# A nanobody interface on a Dabb family protein

The surface covered by this nanobody lay mostly on helices of a Dabb family protein from *Clostridioides mangenotii*, with a stretch of loop alongside. It mixed acidic side chains and lysines with aliphatic residues and a tyrosine.

Target sequence: MLSVNINARGGTMVRHVVFWNFDEKASTEEKFISSKKIKVDLENLGKIVNGVIEIKVSINPLSSSNVDIMLDSLFESEEDLINYQNHPEHKKIGEYVKSLMCSRKCFDSKE

Starting nanobody: QVQLVETGGGLVQPGGSLRLSCTASGFNFRRYDMNWVRQAPGKGLEWLSLIDGFRGYTSYADSVKGRFTISRDNAKNTLYLQMNSLQPDDTAVYFCARGVIGLFLGGLSGFDHWGQGTQVTVSS

Co-folded model of the target and the binder:
């Protein structure tokens, strides 16, 4: 029998973590400008879309990192994550990111 | 100082074409999204299009998609707008605008420098 405590947590929260690497064509200047643009656009979209608890995009990895950009986000529900990802502005940002990156890794988890 | 200078406006018949240019100086052109914005007589500002400086990502307002094409030449510090199938309601002053980083939804808050504008008149 599954037991879920919805009252204490405001529903079943979902964490969404994404890692990206730039393709080899990206110059240092391109990486710098594009990383800031991705961070600002995703975080600002998170402020206007319902069901987003937090979004943080990290763009200054230490030399021990093997990825260039990390998105770390928390949503009130899996449905809210899906709604965020289907938002028209998110789709525009996604196509921009796709044009720059050679890899994407994603980890979604229940909180 | 940042300067943006538009040229190429003029009088054209309905169905005609024009190519606008915007010459940029005083900043690292490649680093900035560049935009076209217009203001028709008695109307507010209308955002038309942007292009990024690295991979040529473009976006267009629905009102001009398929008829207008934005491009840039970073070696010449020049932004272009090719306008085809022009109609009388395309009559406006056309501005080149430098974008700041952030979401832009057609307002003025997304641009920090503007050109003086060039007049486009579509009339039979």
């Amino acid at each position: 029998m599954l037991s879920v405590n919805i009252n204490a947590r405001g529903g079943t929260m979902v964490r969404h973590v994404v890692f990206w690497n730039f393709d080899e064509k990206a110059s240092t200047e391109e990486k710098f400008i594009s990383s800031k643009k991705i961070k600002v656009d995703l975080e600002n979209l998170g402020k206007i879309v319902n069901g987003v608890i937090e979004i943080k995009v990290s763009i200054n990895p230490l030399s021990s990192s093997n990825v260039d950009i990390m998105l770390d986000s928390l949503f009130e529900s899996e449905e809210d994550l899906i709604n965020y990802q289907n938002h028209p502005e998110h789709k525009k940002i996604g196509e921009y990111v796709k044009s720059l990156m050679c890899s994407r890794k994603c980890f979604d988890s229940k909180e | 100082q940042v300067q943006l200078v538009e040229t190429g406006g003029g009088l054209v018949q309905p169905g005609g074409s024009l190519r606008l240019s915007c010459t940029a100086s005083g900043f690292n052109f490649r680093r900035y999204d560049m935009n076209w914005v217009r203001q028709a007589p008695g109307k507010g500002l209308e955002w038309l299009s942007l292009i990024d400086g690295f991979r040529g990502y473009t976006s267009y307002a629905d009102s001009v998609k398929g008829r207008f094409t934005i491009s840039r030449d970073n070696a010449k510090n020049t932004l272009y707008l090719q306008m085809n199938s022009l109609q009388p309601d395309d009559t406006a002053v056309y501005f080149c605008a430098r974008g700041v980083i952030g979401l832009f939804l057609g307002g003025l808050s997304g641009f920090d420098h503007w050109g003086q504008g060039t007049q486009v008149t579509v009339s039979s």

Everything said here about structures and binding comes from computational prediction, not from measurement. Residues are numbered sequentially along each chain, without an antibody numbering scheme. A script chose substitutions in the binder, and each candidate was made from and compared with the working design, the best one up to that point.

In the starting model, CDR1 met target E29, I33 and K37. CDR2 reached from target D23 and E30 to Y96, S99 and L100, while CDR3 lay against target K36, K37, D41 and E89.

## CDR1 and CDR3 around target I33 and K37

The first candidate was R31→F/I101→L. Binder R31 had rested on target E29 and I33, forming a salt bridge with the glutamate, and binder I101 had lain against target K36 and K37. Predicted binding was stronger, and this became the working design. F31 kept both neighbours without the salt bridge, and L101 shifted onto target I33. Binder F104 and L105 gained contacts with target Y96 and I93, respectively, although binder L103 lost its backbone hydrogen bond to target D41. Better burial of nonpolar surface may explain the gain, but neither substitution can be credited alone.

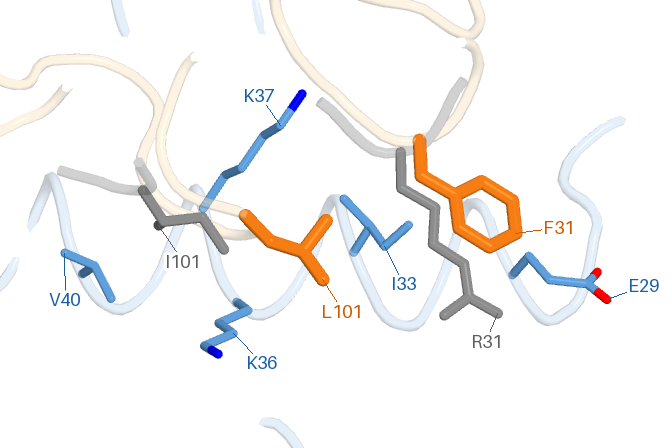
R31→F/I101→L near target E29, I33, K36 and K37, with old side chains in gray, new ones in orange and target residues in blue. Only one of the repeated predictions is pictured each time, with dashes for its possible hydrogen bonds; the description keeps to bonds found in a majority of the models.

L101→I/G102→P altered the leucine on target I33 and a glycine that only grazed target I33, K36, K37 and V40. Predicted affinity fell sharply, and the model found no reliable placement for the binder. Isoleucine had been accommodated in the starting design, so proline's restricted backbone was the likelier cause, though it was not tested separately.

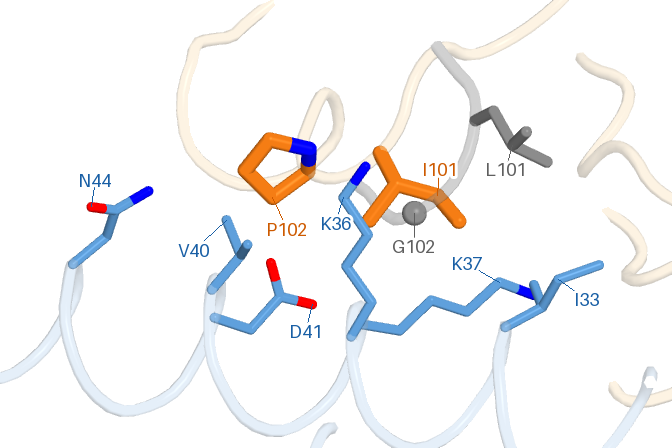
L101→I/G102→P overlaid on the earlier pose, near target I33, K36, K37 and V40.

Further along CDR3, L103→Y/F104→E replaced a leucine touching target V40 and a phenylalanine lying against target K37 and Y96. This candidate was a far poorer predicted binder, with no dependable pose. Exchanging an aromatic ring for a carboxylate may have removed useful packing, or the tyrosine may have been too bulky.

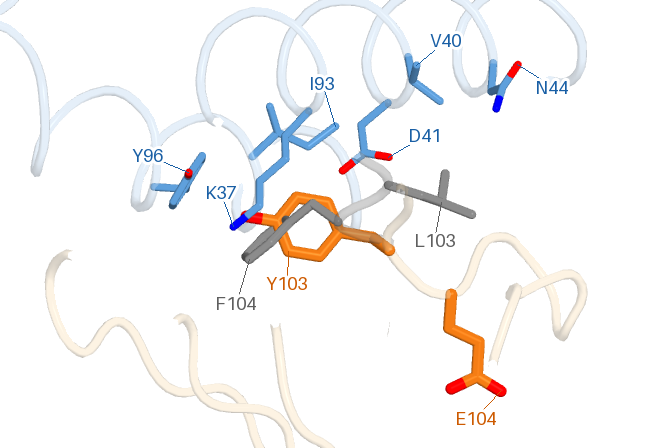
L103→Y/F104→E superimposed on the earlier pose, beside target K37, V40 and Y96.

## CDR2 beside target D23 and E30

R55→E reversed the charge of an arginine that formed salt bridges with target D23 and E30, touched L100 and hydrogen-bonded to the backbone of S99, while sitting near the like charge of target K25. Predicted binding was much weaker, and no convincing complex emerged. Glutamate would have faced two acidic residues, a repulsion that probably outweighed any attraction to the lysine.

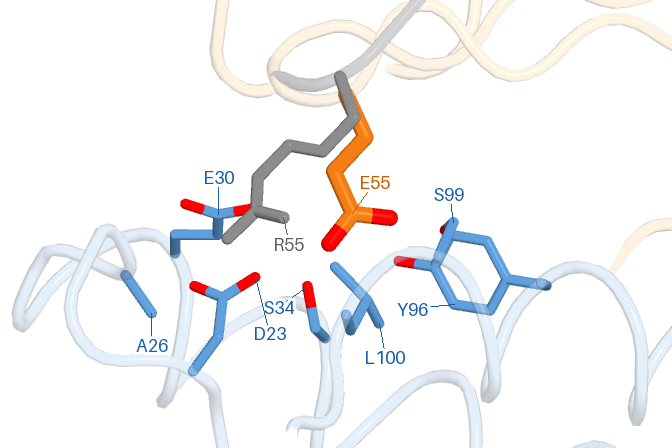
R55→E set on the earlier pose, among target D23, E30, S99 and L100.

R55→Y put a neutral aromatic residue in place of the same salt-bridging arginine. The candidate underperformed badly in silico and could not be placed with confidence. Avoiding repulsion was apparently insufficient, which suggested that the arginine's own charge and hydrogen bonding mattered.

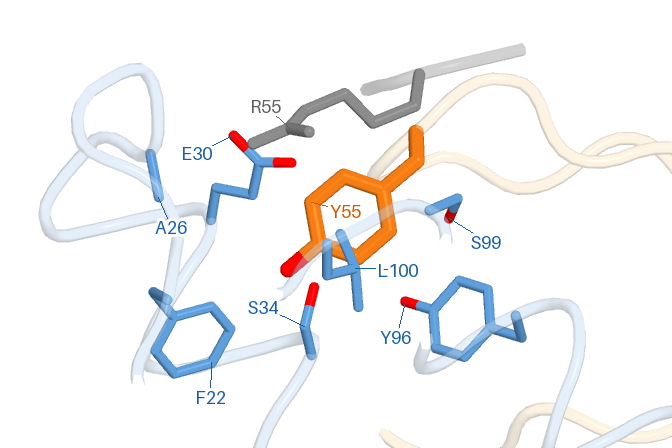
R55→Y overlaid on the earlier pose, near target E30, Y96, S99 and L100.

D52→L/F54→Y/L105→R spanned two loops. Binder D52 had brushed target K37 and Y96, and binder F54 had covered target E29, E30 and I33. Binder L105 had touched target D41 and I93, with a backbone hydrogen bond to the aspartate. By the model, this candidate was far less likely to bind. Without a trustworthy pose, the loss could not be traced to any one substitution.

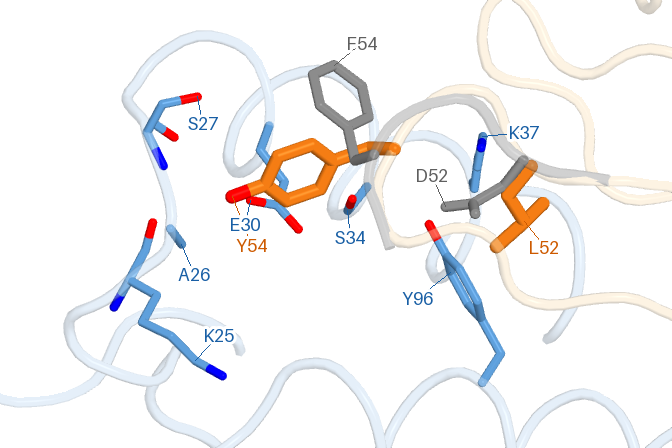
D52→L/F54→Y on the earlier pose, with target E30, K37 and Y96.

## CDR3 around target D41

F104→R changed only the ring that lay against target K37 and Y96. Predicted affinity fell. The arginine made just a glancing contact with target D41, and binder L105 lost its backbone hydrogen bond to that residue. The ring probably suited the tyrosine and the hydrocarbon stem of the lysine, and may also have held the adjacent backbone in place.

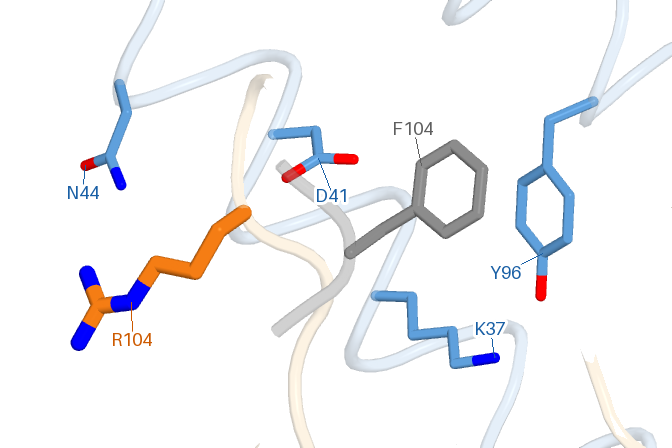
F104→R with target K37, D41, N44 and Y96.

L103→V shortened the side chain resting on target V40. It outperformed the working design in silico and was carried forward. Valine only skimmed target K37, V40 and D41, but binder G102 gained a backbone-to-backbone hydrogen bond with target K37, and binder L105 came against target K92. The smaller, β-branched residue may have let the loop settle more favourably, giving up some of its own contact while its neighbours gained.

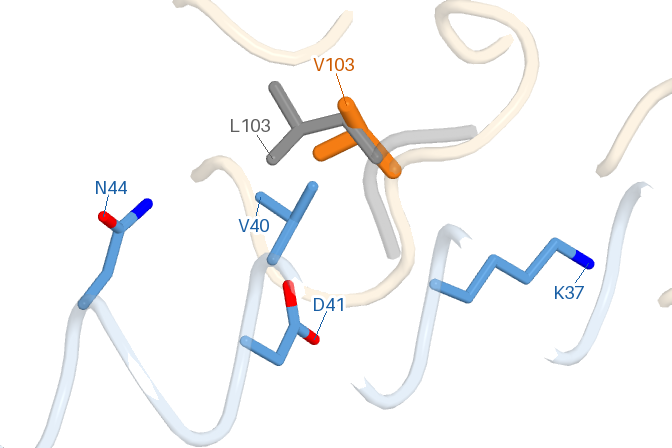
L103→V beside target K37, V40, D41 and N44.

## Nonpolar contacts across the loops

F54→W/Y57→D enlarged the ring over target E29, E30 and I33 and replaced a tyrosine lying on target E95 and Y96. The result was a much poorer predicted binder whose position was uncertain. Tryptophan may have been crowded, while aspartate would have removed aromatic packing and brought a negative charge near target E95.

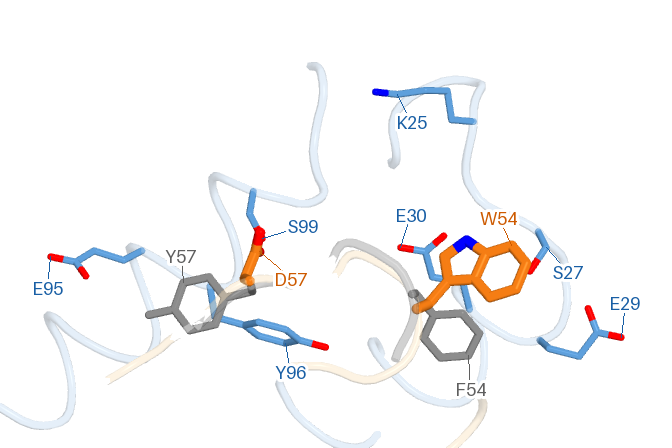
F54→W/Y57→D superimposed on the earlier pose, near target E29, E30, E95 and Y96.

In F31→Y/F54→V/L105→I, both phenylalanines had touched target E29 and I33, and the leucine had met target K92 while its backbone bonded to target D41. Predicted affinity dropped steeply, leaving no reliable arrangement of the complex. Valine may have been too short to cover the helix, although the other substitutions could also have contributed.

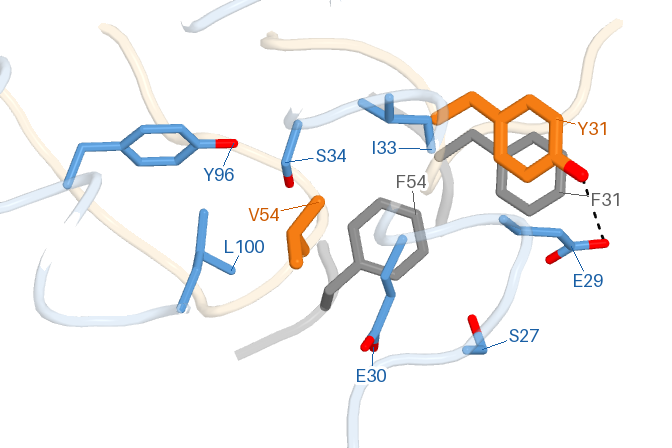
F31→Y/F54→V near target E29, E30 and I33.

F31→Q/F54→L/F104→N removed those same rings from target E29 and I33, together with the ring on target K37 and Y96. Modelled binding was far weaker, and the binder had no well-defined pose. The simultaneous loss of aromatic packing in all three loops was a plausible cause.

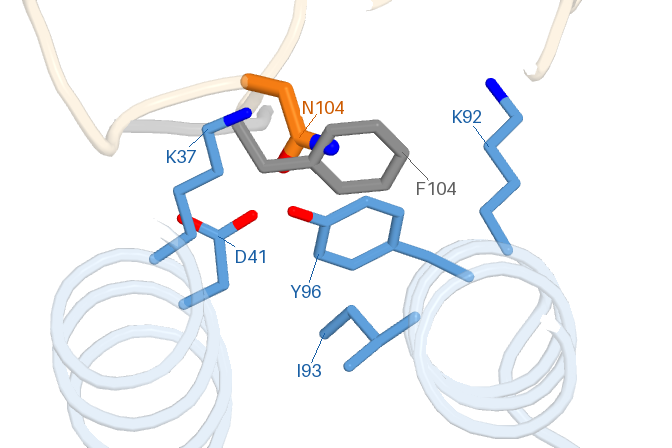
F104→N on the earlier pose, among target K37, K92, I93 and Y96.

Within CDR3, L101→W/F104→E/L105→W replaced the leucines on target I33 and K92 and the phenylalanine on target K37 and Y96. The model judged this candidate much less likely to bind and could not settle on a placement. Two bulky indoles and a charge at a packing position might each have disrupted the loop's fit.

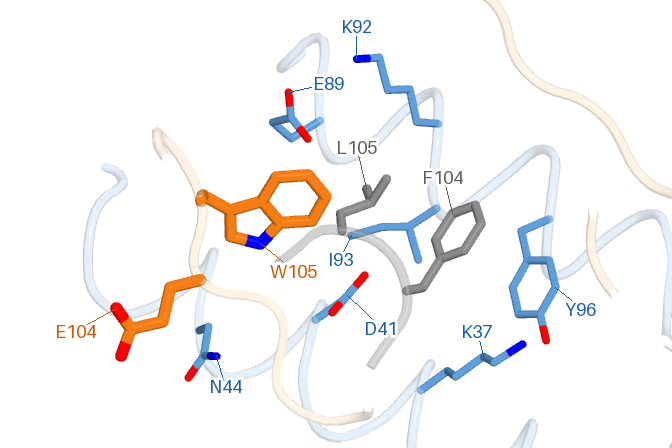
F104→E/L105→W overlaid on the earlier pose, beside target K37, D41, K92 and Y96.

## Salt bridges and the CDR3 glycines

R55→D introduced a short acidic residue where arginine had paired with target D23 and E30. Predicted affinity fell a long way, and no credible pose remained. As with glutamate, lost salt bridges and added repulsion were the likely reasons.

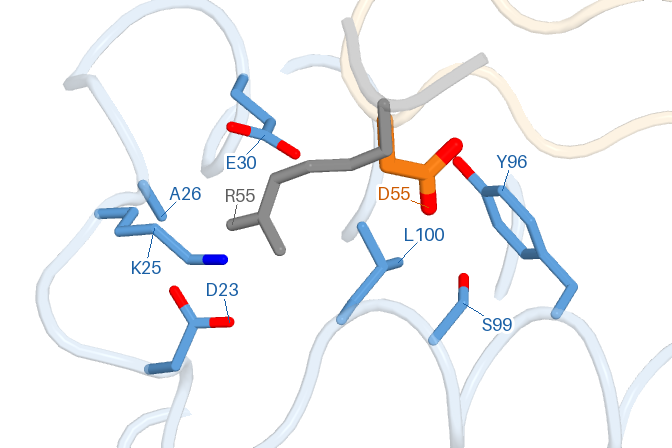
R55→D set on the earlier pose, near target D23, K25 and E30.

F31→L/G102→L/G106→F changed the ring on target E29 and I33, the glycine bonded to the backbone of target K37, and a glycine without a persistent target contact. It underperformed by a wide margin in silico, with no secure placement. A side chain at binder position 102 may have obstructed the close backbone approach, but this was not isolated.

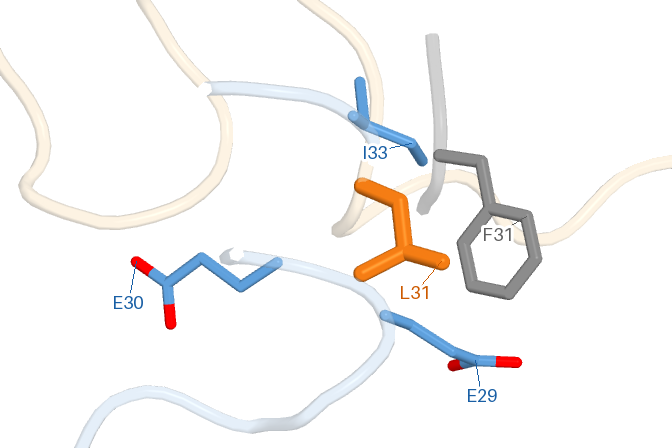
F31→L with target E29, E30 and I33.

R55→G/G102→D removed the side chain bridging target D23 and E30 and added one at the backbone contact with target K37. Predicted binding was much weaker, and the geometry of the complex was unresolved. Loss of the arginine might have sufficed, so the effect of the aspartate remained unknown.

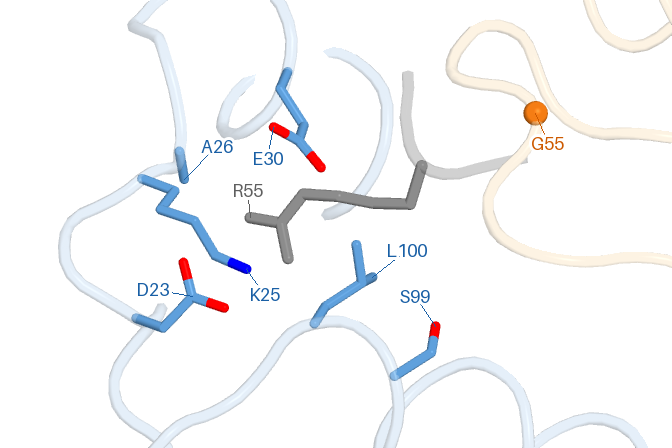
R55→G on the earlier pose, beside target D23, E30 and S99.

R55→F/G102→Y placed aromatic residues at those same salt-bridge and backbone contacts. This was a far poorer predicted binder, again lacking a reliable pose. Phenylalanine presumably could not replace the arginine's polar bonds, and tyrosine may have crowded the target helix.

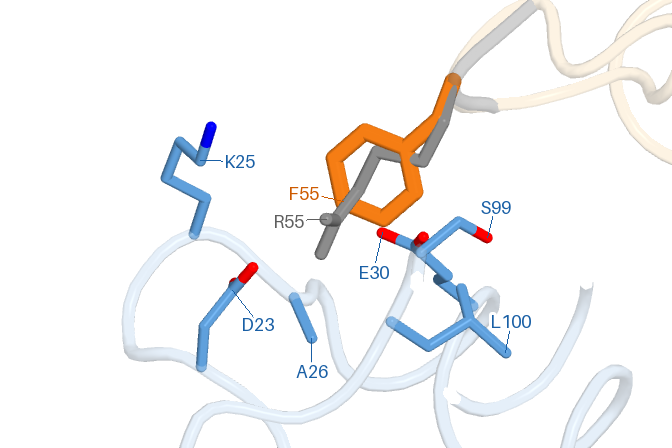
R55→F superimposed on the earlier pose, near target D23, E30 and L100.

In CDR1, D33→Q neutralised the aspartate that formed a salt bridge with target K37. Computed affinity declined. Glutamine scarcely reached the lysine, which paired with binder D52 instead. Binder Y57 also gained a hydrogen bond to target E95, and binder F104 met target K92, but these contacts apparently did not compensate for the original ion pair.

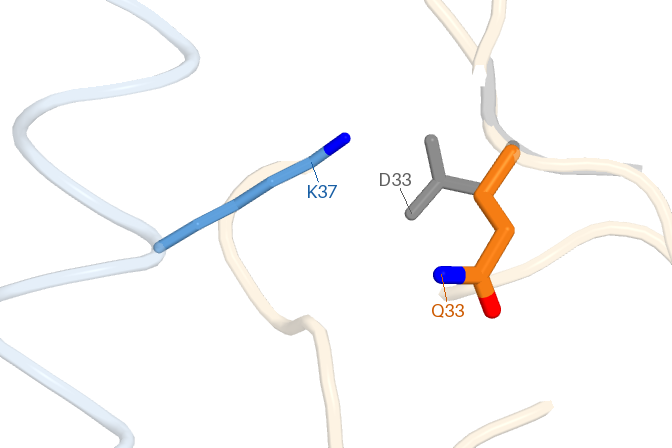
D33→Q beside target K37.

## The target helix from E89 to S99

N28→T/Y57→F/G106→R removed the hydroxyl from the ring on target E95 and Y96 and changed two residues that had no lasting target contact. Predicted affinity rose, and the candidate became the working design. F57 kept both contacts and added target S99, T28 still made no stable contact, and R106 only grazed target E89. Binder F104 now also packed against target K92 and I93. Closer aromatic packing along this helix may have helped, although the three substitutions were not separated.

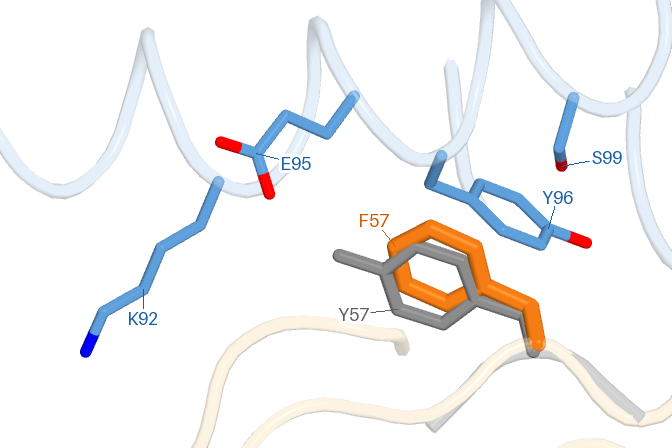
Y57→F with target K92, E95, Y96 and S99.

## The interface as a whole

The best design overall carried N28→T/R31→F/Y57→F/I101→L/L103→V/G106→R. It was a far better predicted binder than the starting nanobody, although confidence in its modelled interface was moderate.

Final sequence: QVQLVETGGGLVQPGGSLRLSCTASGFTFRFYDMNWVRQAPGKGLEWLSLIDGFRGFTSYADSVKGRFTISRDNAKNTLYLQMNSLQPDDTAVYFCARGVLGVFLRGLSGFDHWGQGTQVTVSS

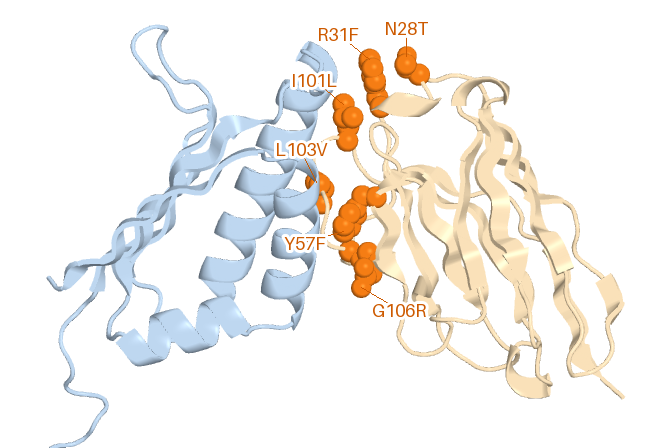
The whole final complex, with the target in pale blue, the binder in pale orange and side chains that differ from the start as orange spheres.

The predictions favoured a binder that combined two charged anchors with broad nonpolar packing. Single substitutions gave the clearest support to arginine at binder position 55, facing target D23 and E30; aspartate at 33, facing target K37; and phenylalanine at 104, against target K37, K92, I93 and Y96. They also favoured valine over leucine at 103.

Support for the other positions came from combined substitutions and was less certain. The preferred design covered target I33 with binder F31, F54 and L101, laid binder F57 on target E95, Y96 and S99, and rested binder L105 on target E89. It kept glycine at 102 and hydrogen-bonded to target D41 through the backbone at 104 and 105.

The predictions disfavoured acidic or aromatic replacements for binder R55, neutralising binder D33, and a charged residue in place of binder F104. More tentatively, they argued against altering binder F54 or adding a side chain at 102.